The target is a hemerythrin-like domain-containing protein from Sphingomonas.

Target sequence: MFSKRYSNSQRVGFARLVEDHVHIESSISNLLNDLKEEPASPHDISVQLDALAIVIRKHLREESDVIQHTRLEILPDPWRETWVEGEAALLQLKADWSDFLDHWIENRIADDMSGFSAAASSILARLSDRVKTETECFYKTALSTGSIEY

Starting nanobody, numbered sequentially along the chain: EVQLLESGGGEVQPGGSLRLSCAASGFTVSTAAMSWYRQAPGKQREWVSTIFSFGMIVYAESVKGRFTISRDNAKNTLYLQMSSLRAEDTAVYYCAKAKSGGGRSRNTEESYYWGQGTLVTVKP

The two are predicted to dock like this:
Amino acid sequence: MFSKRYSNSQRVGFARLVEDHVHIESSISNLLNDLKEEPASPHDISVQLDALAIVIRKHLREESDVIQHTRLEILPDPWRETWVEGEAALLQLKADWSDFLDHWIENRIADDMSGFSAAASSILARLSDRVKTETECFYKTALSTGSIEY
Amino acid sequence: EVQLLESGGGEVQPGGSLRLSCAASGFTVSTAAMSWYRQAPGKQREWVSTIFSFGMIVYAESVKGRFTISRDNAKNTLYLQMSSLRAEDTAVYYCAKAKSGGGRSRNTEESYYWGQGTLVTVKP
């Protein structure tokens, strides 16, 4: 009777996603701190932003793959509802992130540091909030299904 | 089938005003960052202003305080209200939307959907 447990491949997938979240949160925090009283140069900010963009793009692709292969019918109904309602918001966040990256190339950061700082603070807070929510959902689901005990 | 159609250009005296419109189809304007660019004869296309889906607005320094970008979500239309126009504002003005999957390395002609442009001429 193993119907409510995730496969070994799914457990590895969720664990990797949570590790990604830790790295993403740390990178977000570092970038936001660099925008405060003594901001880093536009070049240093651009390099950090490029690195963060690579990590987030890879994470979002991997997250989509895990979600598509997850058998949601064995999970509690509230978890399924949270996931479905969050999908539209995630799609809009992905689009907003892409638009943010397209606009804020290095010379535009240099030309308008205050505008960049406001935009970055807004989009990075939204990313952080999403990542925290997903981490909580993954852990709560794993605990309720007994997947962590393995 | 993203389509963008600019209108509202014309001739104007220095200090005058014009309002440009960009009718969009194939997507919802409020879900995307929308931009105005302009190109003067013999020059490269230059960024003017962007309004993001979440409402933030940014302007090129050369137009701050004189130009106002806005959108009407019910009409799916982007606007550029131009005032205090100067001779250096003479250009073809383009509405633009970034293509999906963008990164931070740009060839703007290949990375954006563009309208046909609308000519603004500020007489000397």

All structures and effects on binding described here are computed predictions, not laboratory measurements.

The first trial pairs F52M in the binder's CDR2 with Y112R in CDR3. F52 rests against target H103, while Y112 only grazes target D102. The variant is predicted to bind far worse, so the starting design remains the current lead. No reliable binding pose emerges. Losing an aromatic ring against the histidine is a plausible cause, but either substitution could be responsible.

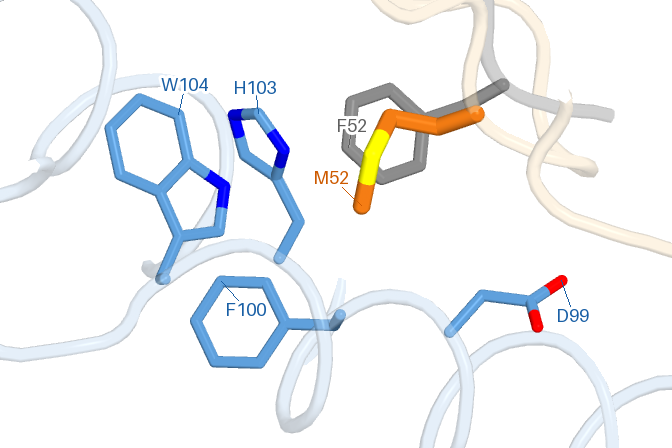
F52M beside target D99, F100, H103 and W104, with the old side chain in gray, the new one in orange and target residues in blue. Only one of the repeated predictions is pictured each time, with dashes for its possible hydrogen bonds; the text counts only contacts that most of the models share.

Next comes M56I in CDR2, where the methionine lies on the helical target residues A118 and A119. Computed binding goes up, and this becomes the current lead. Isoleucine covers the same alanines, and binder F54 gains contact with target A119 and S122, although binder R106 loses its salt bridge to target D102. The shorter, stiffer side chain probably lets CDR2 settle more closely against the helix.

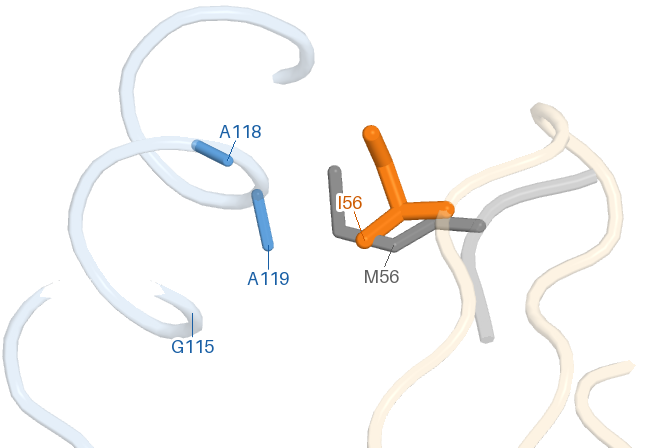
M56I with target G115, A118 and A119.

S100G removes the side chain of a CDR3 serine that has no persistent contact with the target. The substitution is predicted to be advantageous and is kept. The glycine sits just within reach of target S98 and D102, and nearby binder G102 gains a backbone hydrogen bond to D102. Glycine's conformational freedom may help the loop turn its backbone toward that aspartate.

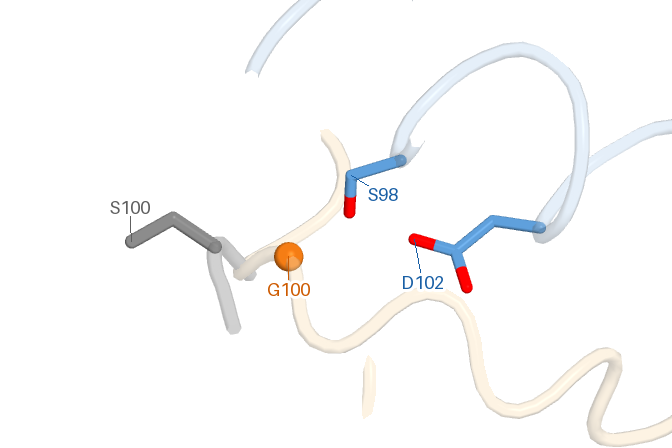
S100G with target S98 and D102.

The following trial combines S53G in CDR2 with G101T in CDR3. S53 hydrogen bonds to target D96, and G101 brushes target R57 and D102. The result is expected to be a stronger binder, and both substitutions go forward. Position 53 gives up its hydrogen bond, but T101 bonds to D102 through both backbone and side chain. Binder F54 and I56 also pick up target F100 and S122 respectively, and binder K64 forms a salt bridge with target D112. A hydroxyl suits a carboxylate partner, which makes threonine an appealing explanation, though the trial does not separate the two changes.

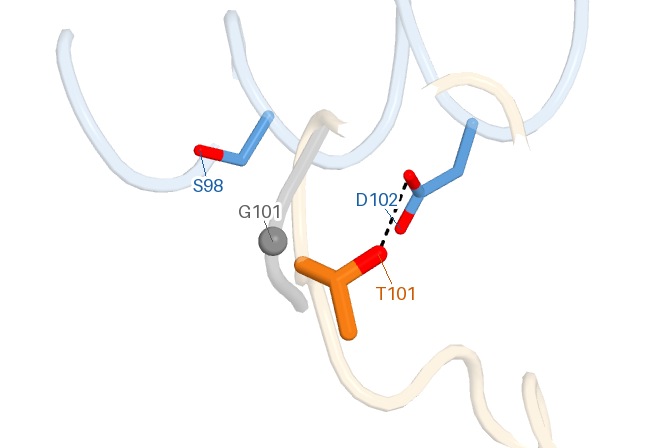
G101T with target S98 and D102.

In CDR1, T31Q replaces a threonine that leans on target Q92 and makes a backbone hydrogen bond to it. The change is predicted to be tolerated, with no clear gain, and the current lead keeps threonine. Glutamine preserves both contacts, as one might expect when the hydrogen bond comes from the main chain. The bridge from binder K64 to target D112 disappears, suggesting that it contributes little.

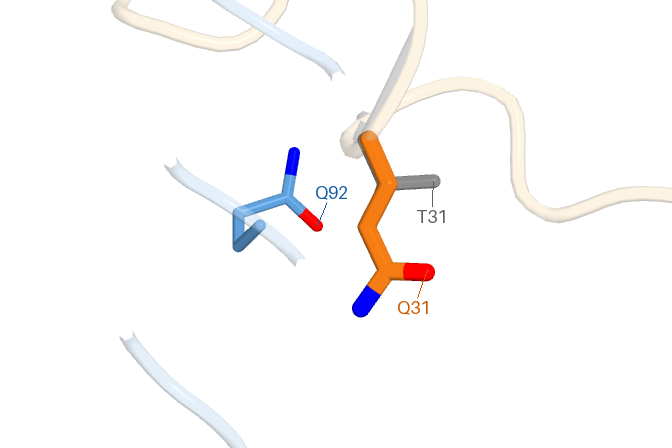
T31Q with target Q92.

G102Y puts an aromatic ring on a CDR3 glycine whose backbone hydrogen bonds to target R57 and D102. Computed binding goes down sharply, and the substitution is dropped. The variant cannot be placed on the target with confidence. Possibly there is no room for tyrosine where the loop approaches so closely, or the loop needs a backbone shape that favors glycine.

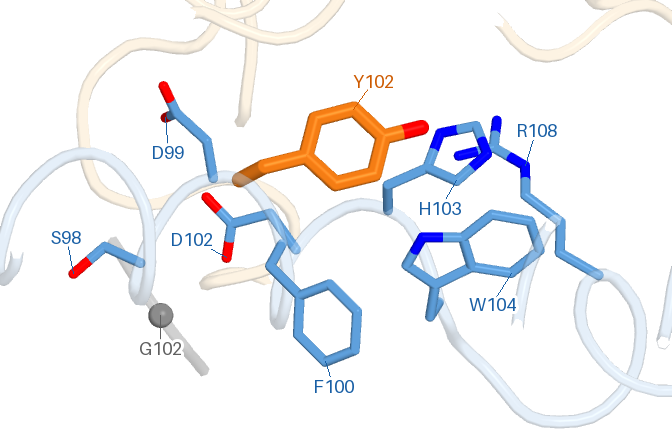
G102Y laid onto the earlier design's pose, with target S98, D99, F100, D102, H103, W104 and R108.

T50S takes a methyl group from a CDR2 residue in marginal contact with target H103. This is predicted to be very damaging, so T50 stays. Serine makes the same faint contact, and the interface offers no explanation for so large an effect.

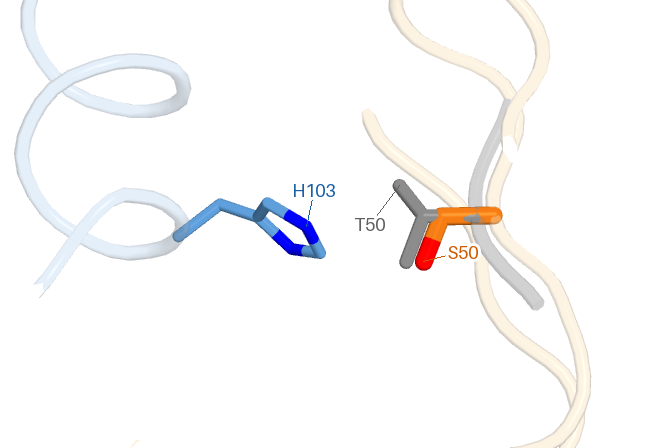
T50S with target H103.

Two CDR3 substitutions, R104D and Y112I, are then made together. Binder R104 forms a salt bridge with target D50, hydrogen bonds to target S46 and the backbones of S46 and W104, and lies along target L49, L101 and I105. Binder Y112 just reaches target R108. Computed binding is essentially unchanged, and the pair is not adopted. The aspartate loses the arginine's whole network and merely skims target D102, while I112 makes no lasting contact. The contacts do not explain why losing so much costs so little.

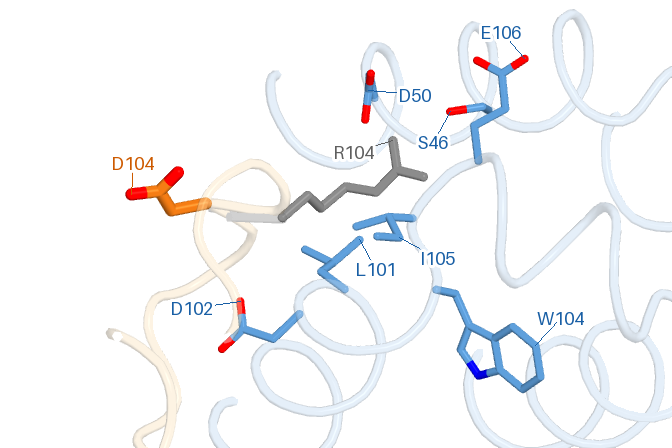
R104D with target S46, D50, L101, D102, W104, I105 and E106.

R104A changes that same arginine alone, with its bridge to target D50 and its surrounding contacts intact in the current lead. The variant is expected to be a weaker binder, and arginine is retained. Alanine, like aspartate, keeps only a glancing contact with target D102. The arginine therefore seems useful without being indispensable. In the previous trial, Y112I or the aspartate itself may have made up for its loss, but we cannot tell which.

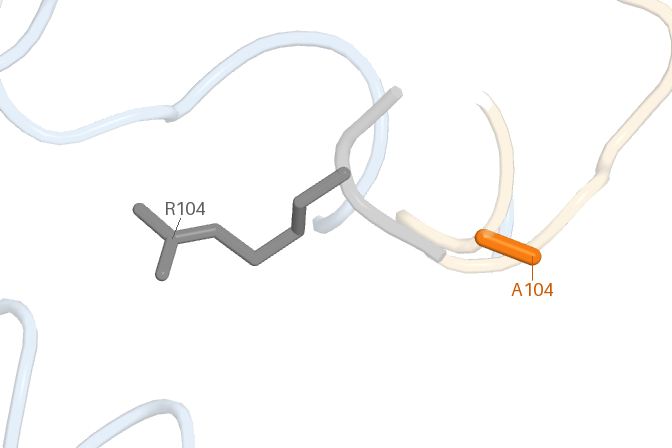
R104A, with the old binder laid onto the new pose and no target residue close enough to be drawn.

I56L in CDR2 is tried alongside Y112D in CDR3. The isoleucine sits on target A119 and S122, and the tyrosine lightly touches target R108. This design is predicted to bind much worse and is set aside. It has no dependable pose to inspect. Leucine's different branching might fit the helix poorly, or a charge in place of the tyrosine might unsettle CDR3, and the two effects cannot be told apart.

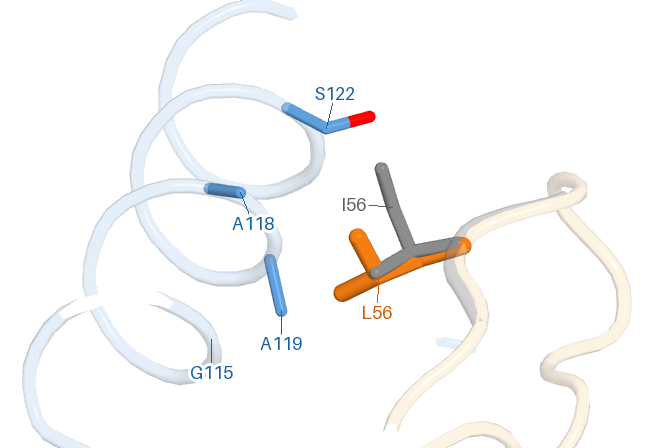
I56L laid onto the earlier design's pose, with target G115, A118, A119 and S122.

V58F enlarges a CDR2 valine that nestles against target W104 and G115. Computed binding falls steeply, leaving the current lead as it is. Phenylalanine keeps both partners and reaches target A119, while binder T50 and F52 gain packing on target H103 and D99 respectively. However, F52 comes off target W104, and binder F54 loses target F100 and A119. The larger ring appears to make its own contacts at the expense of its aromatic neighbors.

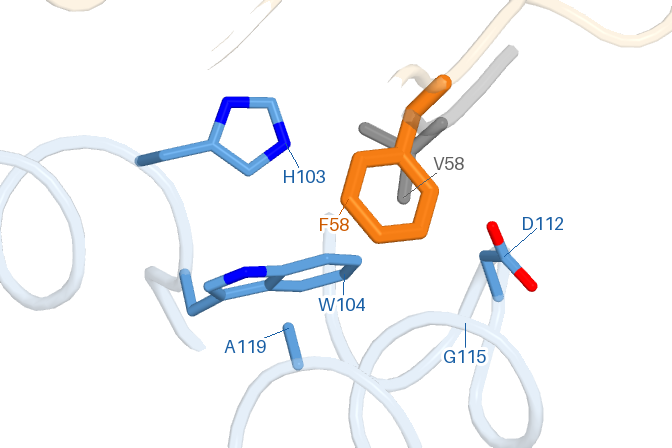
V58F with target H103, W104, D112, G115 and A119.

Another trial restores the CDR2 serine with G53S and adds G103K in CDR3. G53 scarcely contacts target D96, and G103 makes a backbone hydrogen bond to target D102. The combination is predicted to bind better and becomes the current lead. S53 recovers its hydrogen bond to D96, and K103 keeps the backbone bond to D102. Some packing is lost, as binder T31, F54 and I56 ease off target Q92, F100 and S122 respectively. The restored bond may help, and lysine's positive charge may suit this acidic surface even without a salt bridge, but neither substitution can be credited alone.

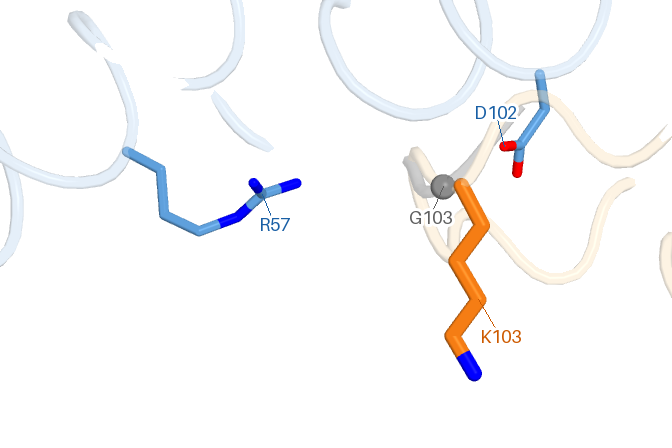
G103K with target R57 and D102.

F52Y and V58L are both conservative changes in CDR2. F52 now lies against target H103 and W104, and V58 against target W104 and G115. Together they are predicted to be damaging, and neither is kept. Tyrosine hydrogen bonds to W104 and contacts target F100 in place of the earlier ring packing, while leucine retains valine's partners. The new hydrogen bond may be a poor exchange for that packing, although extra bulk at position 58 could also be the cause.

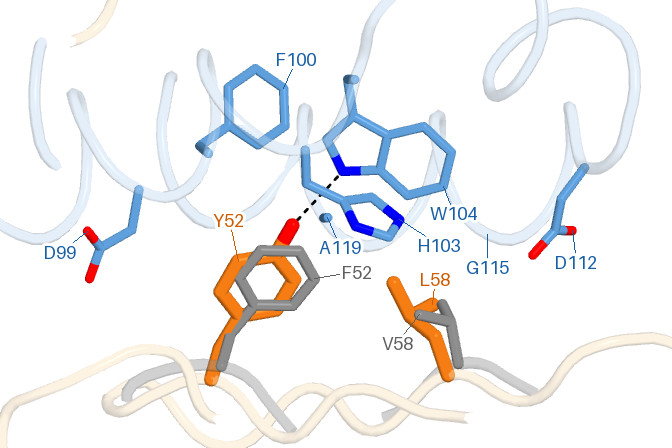
F52Y and V58L with target D99, F100, H103, W104, D112, G115 and A119.

F52E replaces the ring that sits on target H103 and W104 with a carboxylate. The variant is expected to be a far weaker binder, so phenylalanine stays. Glutamate makes only slight contact with target W104 and A119. Binder Y37 also loses its hydrogen bond to target R108, and binder I56 leaves target A118. A charged, flexible side chain is probably a poor match for this aromatic patch, especially with target D99 nearby, and the disturbance seems to spread across the interface.

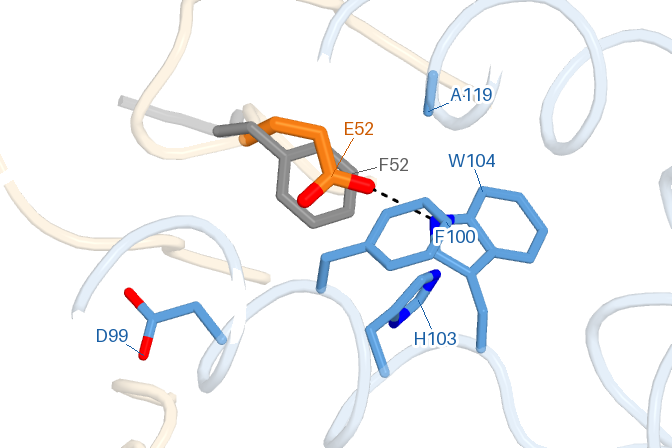
F52E with target D99, F100, H103, W104 and A119.

G100L adds a bulky hydrophobic side chain to a CDR3 glycine whose backbone now hydrogen bonds to target D102. Computed binding goes down a long way, and glycine is retained. Leucine finds target A95, but its backbone no longer bonds to D102, and binder T101 and G102 gain backbone bonds to target S98. The loop appears to shift along the helix. Together with the earlier gain from removing serine, this suggests that the position does best without a side chain.

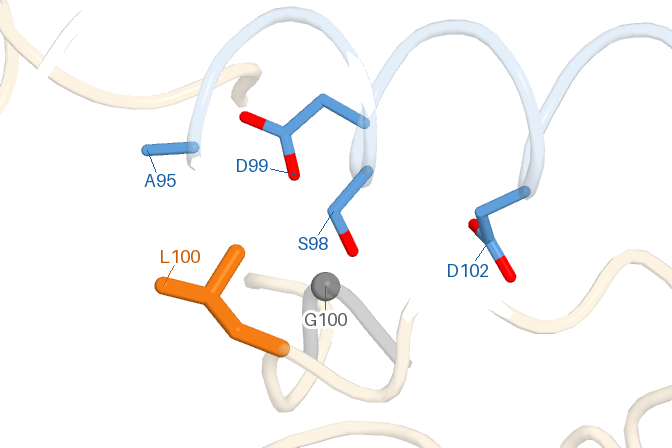
G100L with target A95, S98, D99 and D102.

The best design overall carries M56I, S100G, G101T and G103K, with position 53 back to its original serine. It is predicted to bind far better than the starting nanobody, and its interface is modelled with confidence.

Final sequence: EVQLLESGGGEVQPGGSLRLSCAASGFTVSTAAMSWYRQAPGKQREWVSTIFSFGIIVYAESVKGRFTISRDNAKNTLYLQMSSLRAEDTAVYYCAKAKGTGKRSRNTEESYYWGQGTLVTVKP

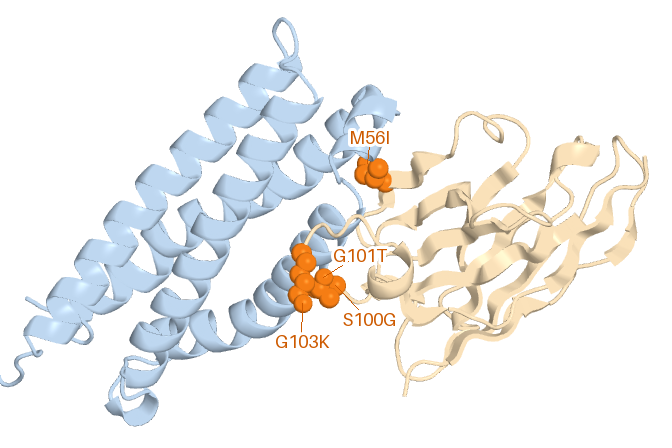
The final complex, with the target in pale blue, the binder in pale orange and side chains that differ from the start as orange spheres.

Against this target, the predictions favor a binder that offers hydrogen bonds to the acidic helix carrying D96, D99 and D102. Binder S53 supplies a hydroxyl to D96, the A33 backbone meets D99, and the CDR3 backbone from 100 to 104 gathers around D102, joined by the T101 hydroxyl. Glycine is preferred at binder positions 100 and 102, whereas 103 accepts lysine. Binder R104 reaches out to target S46 and D50 and is favored over alanine, though aspartate is tolerated there when paired with Y112I.

Beside this polar region, the predictions favor closely fitted hydrophobic side chains in CDR2: phenylalanine at 52 against target H103 and W104, F54 and isoleucine at 56 against the helix around target A119, and a compact valine at 58 by target W104 and G115. Threonine is preferred over serine at binder position 50, for unclear reasons. Framework Y37 and W47 engage target R108, and the T31 backbone holds target Q92. The changes to avoid in the binder are bulk at 58, 100 or 102 and a negative charge at 52, even where a larger side chain would add a contact of its own.